The binder, a nanobody (VHH), covered a surface of an SH3b domain-containing protein from Alphaproteobacteria that spanned strands, loops and helical segments. Aromatic and aliphatic side chains lay there alongside arginines and acidic residues.

Target sequence: MRRLFATLLAVITLAPQTGHATADGPDAWRVTGVASDDVLNVRVGPGTAYFVIDALPHDARGVQMDICVPTVTRDQYFALGPADQAALNAYTPWCLVEWQGVQRGWVNRRFLTEDMD

Starting nanobody sequence: EVQLVESGGGLVQPGGSLRLSCTASGMISSDSDMGWYRQAPGNQRELAATINDIGYTNYADSVKGRFTISRDKNTVYLQMNSLKPEDTAVYYCHLVDFLTRRGKDQYWGQGTQVTVSS

Backbone model:
């Protein structure tokens, strides 16, 4: 690429905005999509086949997610055929959570959202 | 690697409308939250709207009824109606990928300026 030798280069270019990645997810989560007279069920395992052991309030904040399932590496994902990729994406995701410094159990990930305030 | 490309910001008068868009490249699954955060000068970044892979939305109280988030696979939109001067901020596209990590893979756009001024 040719170098510009001008001592004063004031070129304003409109470049496409680019995203960037971070290794860290949100610090905390909150319950969403639960009516004010209802609760988020906490189960002994990742799925509705596992019985309910606890509950989070509909407006719980400061929820910590420890692990969510299903999960794969990017290499494992690309080794799957299309049917297996589709099946993987169809599972309901469940996460093991802590709240108020105590491990509570498994909740449906889709009822958690970012706790940014 | 996931990258987010934003467009649609600009200068509008109060009561006007803007539509933001953001496309994620390099995603491998639909199990993700996408959304828009905003940061006004001197303030902390705050949630404006999020949408998950099955269409559950979440809105900040300050934008409910005026903003609508929607999603088509890896592209998220924010329709912003009845804009007010207090909506002036840099709007950041945000994505959380849940399939490959326990919500630890989070990505931000570089931001797009929205200015509402008479």
């Amino acid at each position: 690429m040719r170098r510009l030798f001008a001592t004063l280069l004031a070129v304003i270019t409109l470049a496409p905005q680019t995203g960037h990645a971070t290794a860290d997810g949100p610090d905390a989560w909150r319950v969403t999509g639960v009516a004010s007279d209802d609760v988020l069920n906490v189960r002994v395992g990742p799925g509705t086949a596992y019985f309910v052991i606890d509950a989070l309030p509909h407006d719980a904040r400061g929820v910590q997610m420890d692990i969510c399932v299903p999960t794969v590496t990017r290499d494992q994902y690309f080794a799957l055929g299309p049917a297996d990729q589709a099946a993987l994406n169809a599972y309901t995701p469940w996460c093991l959570v802590e709240w108020q410094g105590v491990q509570r159990g498994w909740v449906n990930r889709r009822f958690l959202t970012e706790d940014m305030d | 690697e996931v990258q987010l490309v934003e467009s649609g910001g600009g200068l509008v008068q109060p009561g006007g409308s803007l539509r933001l868009s953001c496309t994620a490249s390099g995603m491998i699954s639909s199990d993700s939250d996408m959304g828009w955060y905003r940061q006004a000068p001197g303030n902390q970044r705050e949630l404006a709207a999020t949408i998950n892979d099955i269409g559950y939305t979440n809105y900040a109280d300050s934008v409910k009824g005026r903003f609508t988030i929607s999603r088509d696979k890896n592209t998220v939109y924010l329709q912003m109606n009845s804009l007010k001067p207090e909506d002036t901020a840099v709007y950041y596209c945000h994505l959380v990928d849940f399939l490959t990590r326990r919500g630890k893979d989070q990505y931000w756009g570089q931001g797009t300026q929205v200015t509402v001024s008479s």

All structures and binding outcomes described here were computed, and none was measured. Numbering runs sequentially along each chain, not by an antibody scheme. Each mutant was made from, and compared with, the working design, meaning the best design up to that point.

## Mutant 1: L99T

Binder Leu99, in CDR3, lay against target Val72, Tyr77 and Leu88, and its backbone hydrogen-bonded to Thr71 and Val72. L99T was expected to reduce affinity and was not kept. No reliable binding pose emerged, but the shorter, more polar threonine probably filled this hydrophobic site less well.

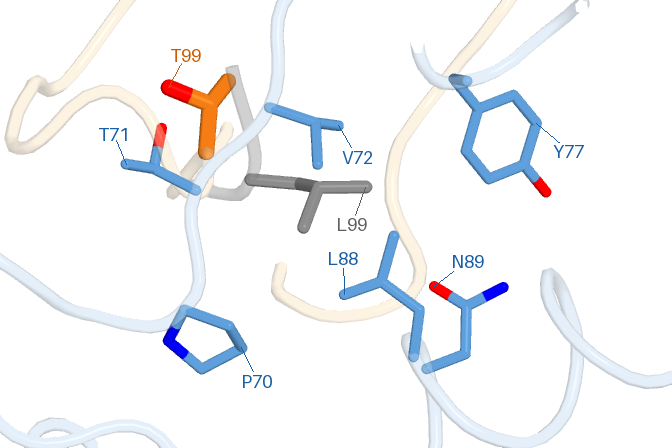
L99T overlaid on the earlier pose, with the old side chain gray, the new one orange and target residues, including Val72, Tyr77 and Leu88, blue. The close-ups each come from a single predicted structure, whose polar contacts are dashed; the text follows the consensus of the predictions, so the two can differ.

## Mutant 2: I54F+F98G

Binder Ile54 in CDR2 rested on target Arg110, and Phe98 in CDR3 contacted target Trp29, Met65 and Arg109. I54F+F98G was expected to reduce affinity greatly and was discarded. The complex could not be modelled with confidence. Loss of the ring at 98 was a plausible cause, although added bulk at 54 may have contributed.

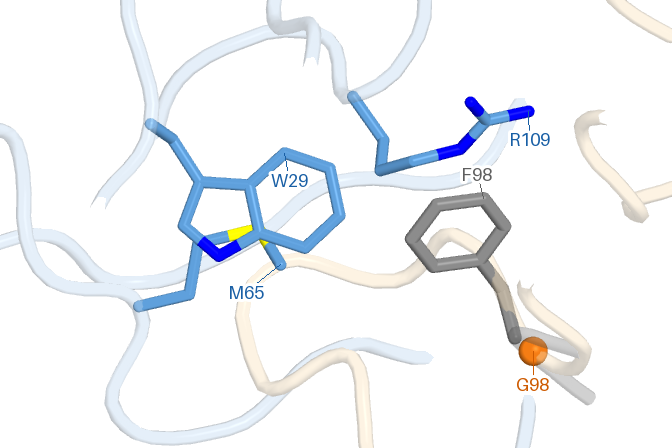
F98G overlaid on the earlier pose, beside target Trp29, Met65 and Arg109.

## Mutant 3: F98S

F98S alone replaced the binder ring that met target Trp29, Met65 and Arg109 with a small polar group. A large reduction in affinity was expected, so Phe98 stayed. Although the pose was uncertain, the result suggested that this site needed a large side chain to cover its nonpolar surface.

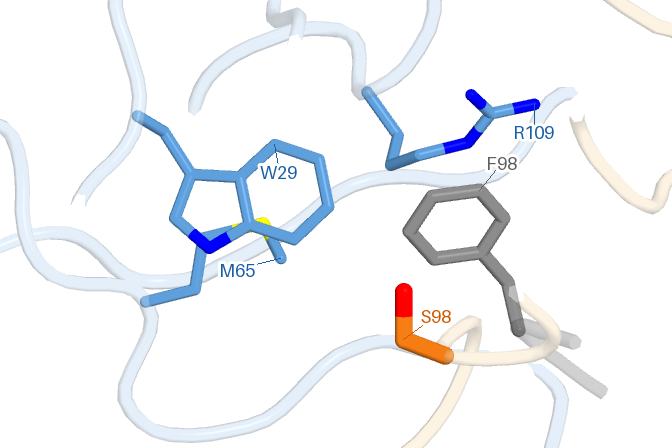
F98S superimposed on the earlier pose, with target Trp29, Met65 and Arg109.

## Mutant 4: S29T+Y56D

Binder Ser29 in CDR1 grazed target Asn89, while Tyr56 in CDR2 leaned on target Phe111. Together, S29T+Y56D was expected to reduce affinity, and neither substitution was retained. No dependable pose was found. A charged aspartate would be a poor partner for a phenyl ring, but its effect was not separated from that of S29T.

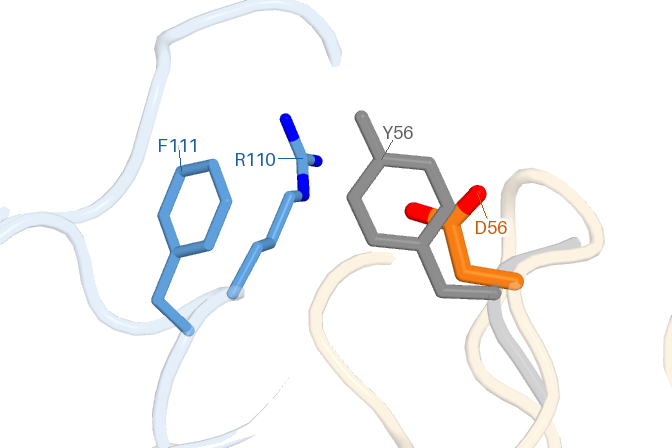
Y56D overlaid on the earlier pose, near target Arg110 and Phe111.

## Mutant 5: I28L+L99S

Binder Ile28 in CDR1 contacted the helical target residues Arg74, Tyr77 and Phe78, sharing Tyr77 with binder Leu99. I28L+L99S was expected to reduce affinity sharply and was dropped. The nanobody could not be placed reliably. Serine at 99 probably gave up hydrophobic packing, as inferred for threonine, though the altered branching at 28 could also have mattered.

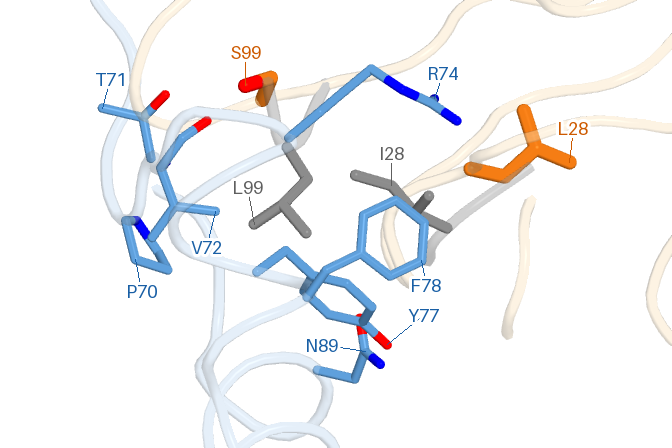
I28L+L99S superimposed on the earlier pose, with target Val72, Arg74, Tyr77 and Phe78.

## Mutant 6: G26E

G26E added an acidic side chain in CDR1, where binder Gly26 only brushed target Arg74. It was expected to leave affinity about the same and was not adopted. Glu26 formed a salt bridge with Arg74, and binder Asn58, His94 and Leu99 gained contacts with target Thr113, Pro26 and Pro70, respectively. The cost of desolvating and ordering the glutamate may have offset these gains.

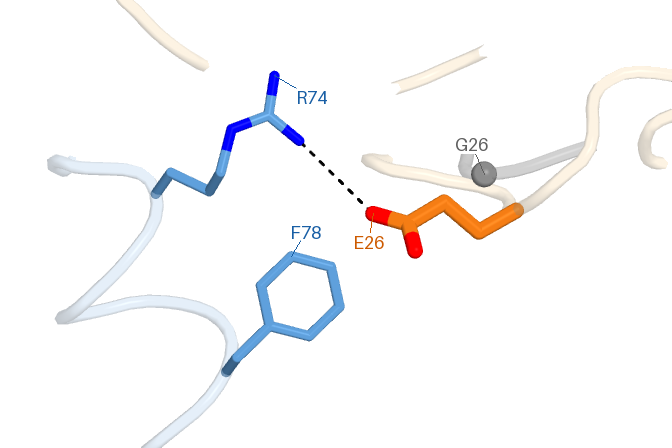
G26E beside target Arg74 and Phe78.

## Mutant 7: I28F+Y56I

I28F+Y56I enlarged binder Ile28, which lay on target Arg74, Tyr77 and Phe78, and removed the binder ring facing target Phe111. Little change in affinity was expected, and the working design stood. Phe28 only skimmed Arg74 and Phe78 and lost the backbone hydrogen bond to Tyr77, whereas Ile56 still packed against Phe111. Nonpolar contact may have sufficed at 56, although opposing effects of the substitutions could not be excluded.

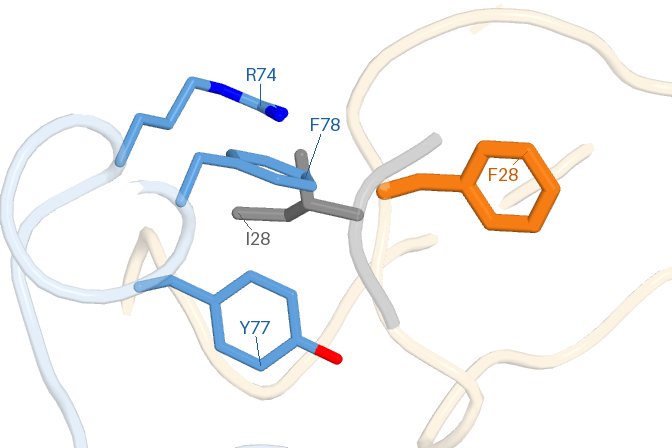
I28F with target Arg74, Tyr77 and Phe78.

## Mutant 8: N58Y+H94F

Binder Asn58 in CDR2 hydrogen-bonded to target Arg30 and contacted Thr113, while binder His94 in CDR3 scarcely reached target Glu114. N58Y+H94F was expected to reduce affinity severely and was set aside. No trustworthy pose resulted. Larger, less polar side chains may have suited these polar strand residues poorly, but neither substitution could be singled out.

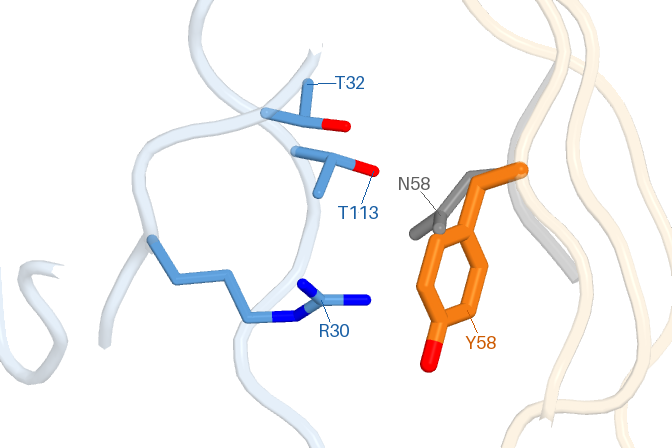
N58Y overlaid on the earlier pose, near target Arg30, Thr32 and Thr113.

## Mutant 9: R102W+Q106R

In CDR3, binder Arg102 lay against target Asp66 and Ile67 and hydrogen-bonded to the Asp66 backbone. Binder Gln106 bonded to the backbone of target Asp24 and contacted Gly25. R102W+Q106R was expected to enhance affinity and became the working design.

Arg106 formed a salt bridge with target Glu114 and a hydrogen bond to the Pro26 backbone. Trp102 made only marginal contact with Asp66, and binder Thr100 gained packing against target Arg74. The new charge pair offered a plausible explanation, but Q106R was not tested alone.

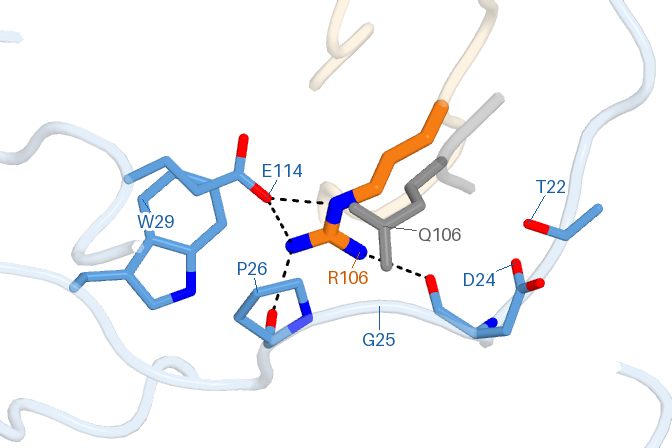
Q106R among target Asp24, Gly25, Pro26 and Glu114.

## Mutant 10: D33A

D33A removed the CDR1 carboxylate through which binder Asp33 formed a salt bridge with target Arg109. The substitution was expected to reduce affinity greatly, and Asp33 was kept. The mutant's pose was uncertain. Alanine presumably left this charged, polar part of the target without a suitable partner.

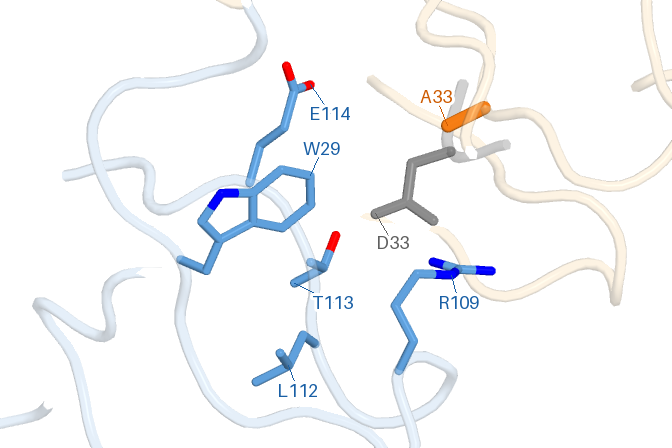
D33A near target Arg109, Thr113 and Glu114.

## Mutant 11: R101Q+Y107N

In CDR3, binder Arg101 lightly touched target Thr71, and binder Tyr107 contacted target Ala21 and hydrogen-bonded to Arg74. R101Q+Y107N was expected to reduce affinity and was not carried forward. Gln101 merely brushed target Thr71, Val72 and Thr73, and Asn107 held no stable contact. Binder Thr100 shifted from target Arg74 to Tyr77, and binder Arg45 reached target Ala23. Loss of the tyrosine's interactions was a possible cause, though not an isolated one.

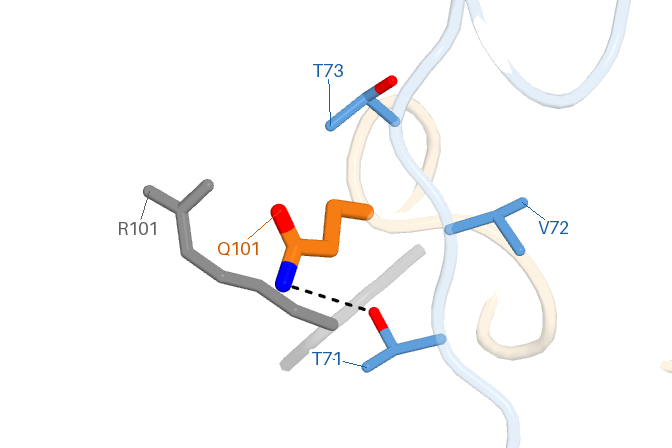
R101Q by target Thr71, Val72 and Thr73, with the old binder overlaid on the new pose.

## Mutant 12: L99G

L99G deleted the binder side chain that rested on target Val72, Tyr77 and Leu88. A steep reduction in affinity was expected, so leucine remained. No pose could be assigned with confidence. Glycine probably emptied the hydrophobic site and may also have loosened CDR3.

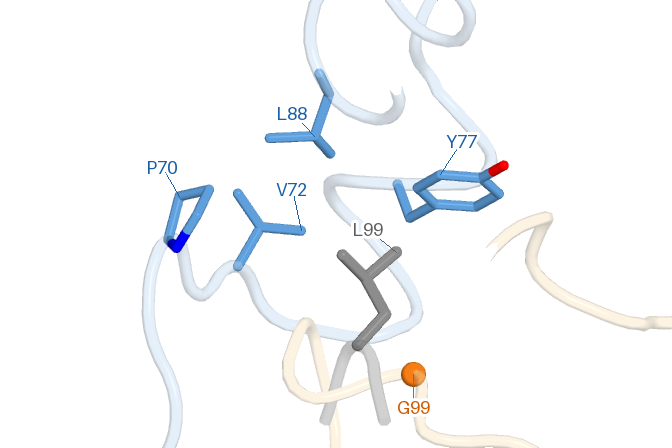
L99G with target Pro70, Val72, Tyr77 and Leu88.

## Mutant 13: D33F+K104L

D33F+K104L put hydrophobic residues in place of binder Asp33, the partner of target Arg109, and CDR3 Lys104, which grazed target Thr22 and Met65. The pair was expected to reduce affinity and was rejected. The nanobody adopted a different pose, with Phe33 against target Tyr77 and Phe78, and Leu104 meeting target Thr71 through packing and a backbone hydrogen bond. These contacts apparently did not make up for the arrangement they replaced.

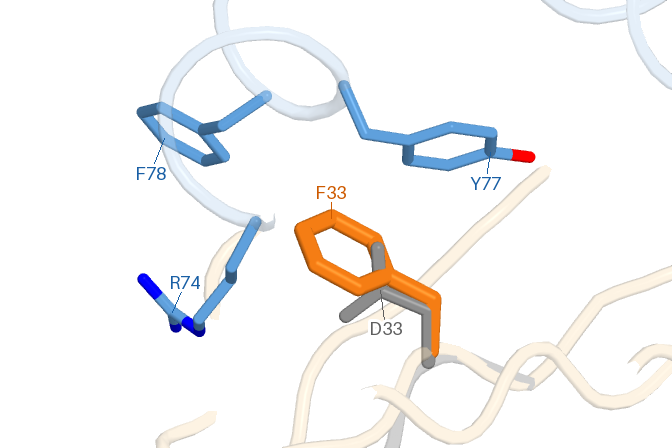
D33F by target Arg74, Tyr77 and Phe78, with the old binder overlaid on the new pose.

## Mutant 14: F98Y

F98Y added a hydroxyl to the binder ring that contacted target Trp29, Met65 and Arg109. This substitution was expected to enhance affinity and entered the working design. Tyr98 hydrogen-bonded to Trp29 while still packing against Met65 and Arg109. Elsewhere, binder His94 and Val96 engaged target Glu114 and binder Ile28 gained packing with target Phe78, while binder Ser30 and Thr100 lost packing. Tyrosine probably helped by supplying a polar group without sacrificing the ring, which serine could not do.

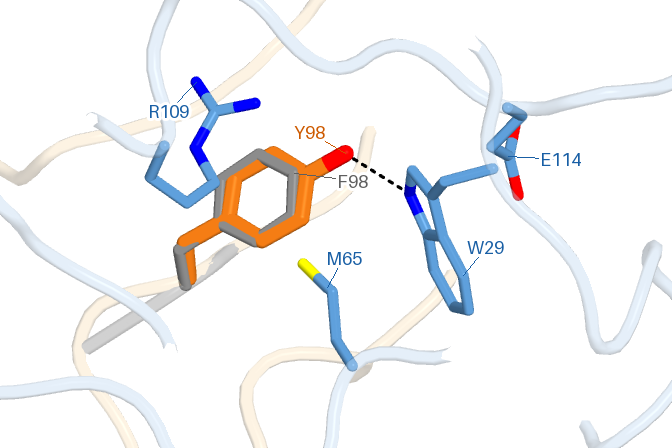
F98Y among target Trp29, Met65, Arg109 and Glu114.

## Mutant 15: K104G+R106E

Binder Lys104 now lay on target Trp29. Binder Arg106 paired with target Glu114, bonded to the Pro26 backbone and contacted Thr22, Gly25 and Trp29. K104G+R106E was expected to reduce affinity drastically and was discarded. No reliable complex was obtained. Repulsion between Glu106 and target Glu114 was a likely factor, possibly compounded by the loss of the lysine's packing.

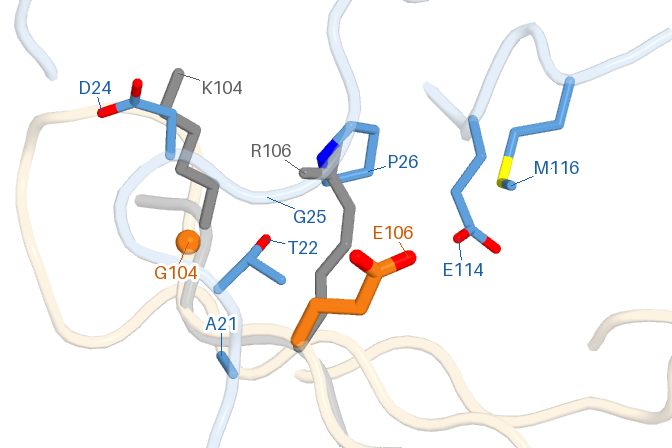
K104G+R106E near target Thr22, Asp24, Pro26 and Glu114.

## Mutant 16: Y56F+R101E

Binder Tyr56 rested on target Phe111, and the backbone of binder Arg101 now hydrogen-bonded to target Thr71. Y56F+R101E was expected to enhance affinity, and both substitutions were carried forward.

Phe56 spread its contacts over target Thr32, Gly33, Arg110 and Phe111. Glu101 paired backbone to backbone with target Val72, lay against Thr73 and hydrogen-bonded to the Arg74 backbone. Binder Asp31, Asp33 and Trp102 gained contacts with target Arg110, Thr113 and Thr71, respectively. Broader nonpolar packing at 56, a closer fit of CDR3 along the target loop, or both may have been responsible.

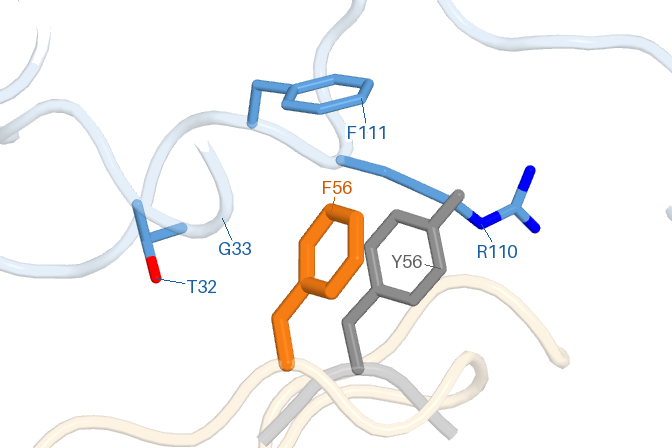
Y56F with target Thr32, Gly33, Arg110 and Phe111.

## Mutant 17: I28L+L99D

Binder Ile28 lay against target Tyr77 and Phe78, with backbone hydrogen bonds to Tyr77 and Asn89. Binder Leu99 sat among target Pro70, Tyr77 and Leu88. I28L+L99D was expected to reduce affinity greatly and was not kept. The pose remained unresolved. Placing a charge in the hydrophobic site at 99 was probably costly, although I28L was never examined alone.

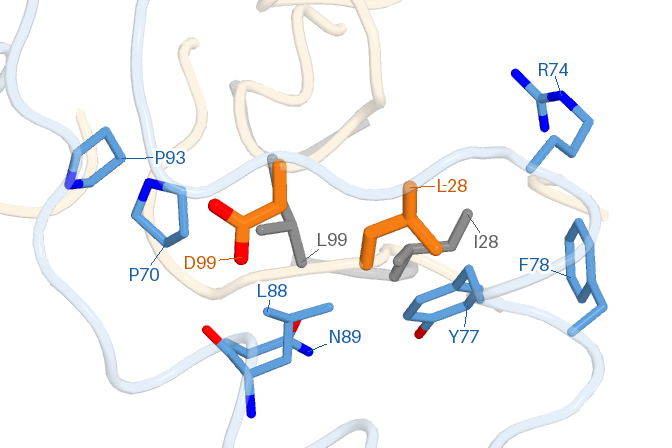
I28L+L99D near target Pro70, Tyr77, Phe78 and Leu88.

## The final design and the target's preferences

The best design overall was mutant 16, which carried Y56F+F98Y+R101E+R102W+Q106R. Its interface was modelled with confidence, and the combined substitutions were expected to enhance affinity greatly over the starting nanobody.

Final nanobody sequence: EVQLVESGGGLVQPGGSLRLSCTASGMISSDSDMGWYRQAPGNQRELAATINDIGFTNYADSVKGRFTISRDKNTVYLQMNSLKPEDTAVYYCHLVDYLTEWGKDRYWGQGTQVTVSS

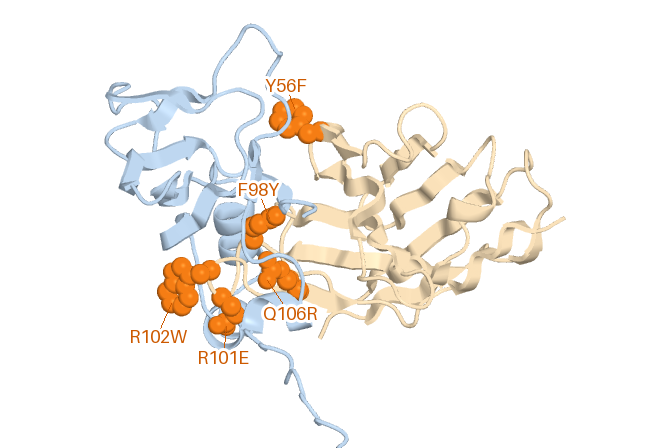
The whole final complex, with the target pale blue, the binder pale orange and the side chains that differ from the start shown as orange spheres.

The predictions favored an interface anchored by binder positions 98, 99 and 33, each supported by single substitutions. Position 98 called for an aromatic ring against target Met65 and Arg109, preferably tyrosine, which also hydrogen-bonded to Trp29. At 99, hydrophobic leucine suited the site formed by target Pro70, Tyr77 and Leu88. At 33, aspartate was preferred, pairing with target Arg109 in earlier models and hydrogen-bonding to Thr113 in the final one.

Paired substitutions gave less certain support to binder Arg106 opposite target Glu114, a nonpolar side chain at 56 against target Phe111, and binder Glu101 along the target loop at Val72 and Thr73. They also favored keeping binder Asn58 and Tyr107, which hydrogen-bonded to target Arg30 and Arg74, respectively. Binder Asp31 and Asp53 complemented the basic patch of target Arg109 and Arg110 but were never varied.

The predictions argued against small residues at 98, smaller or polar residues at 99, nonpolar residues at 33 and, more tentatively, acidic residues at 56 or 106. An extra salt bridge from position 26 brought no clear benefit. Overall, they favored preserving the hydrophobic anchors in CDR3 while matching the charges and hydrogen-bonding groups around them.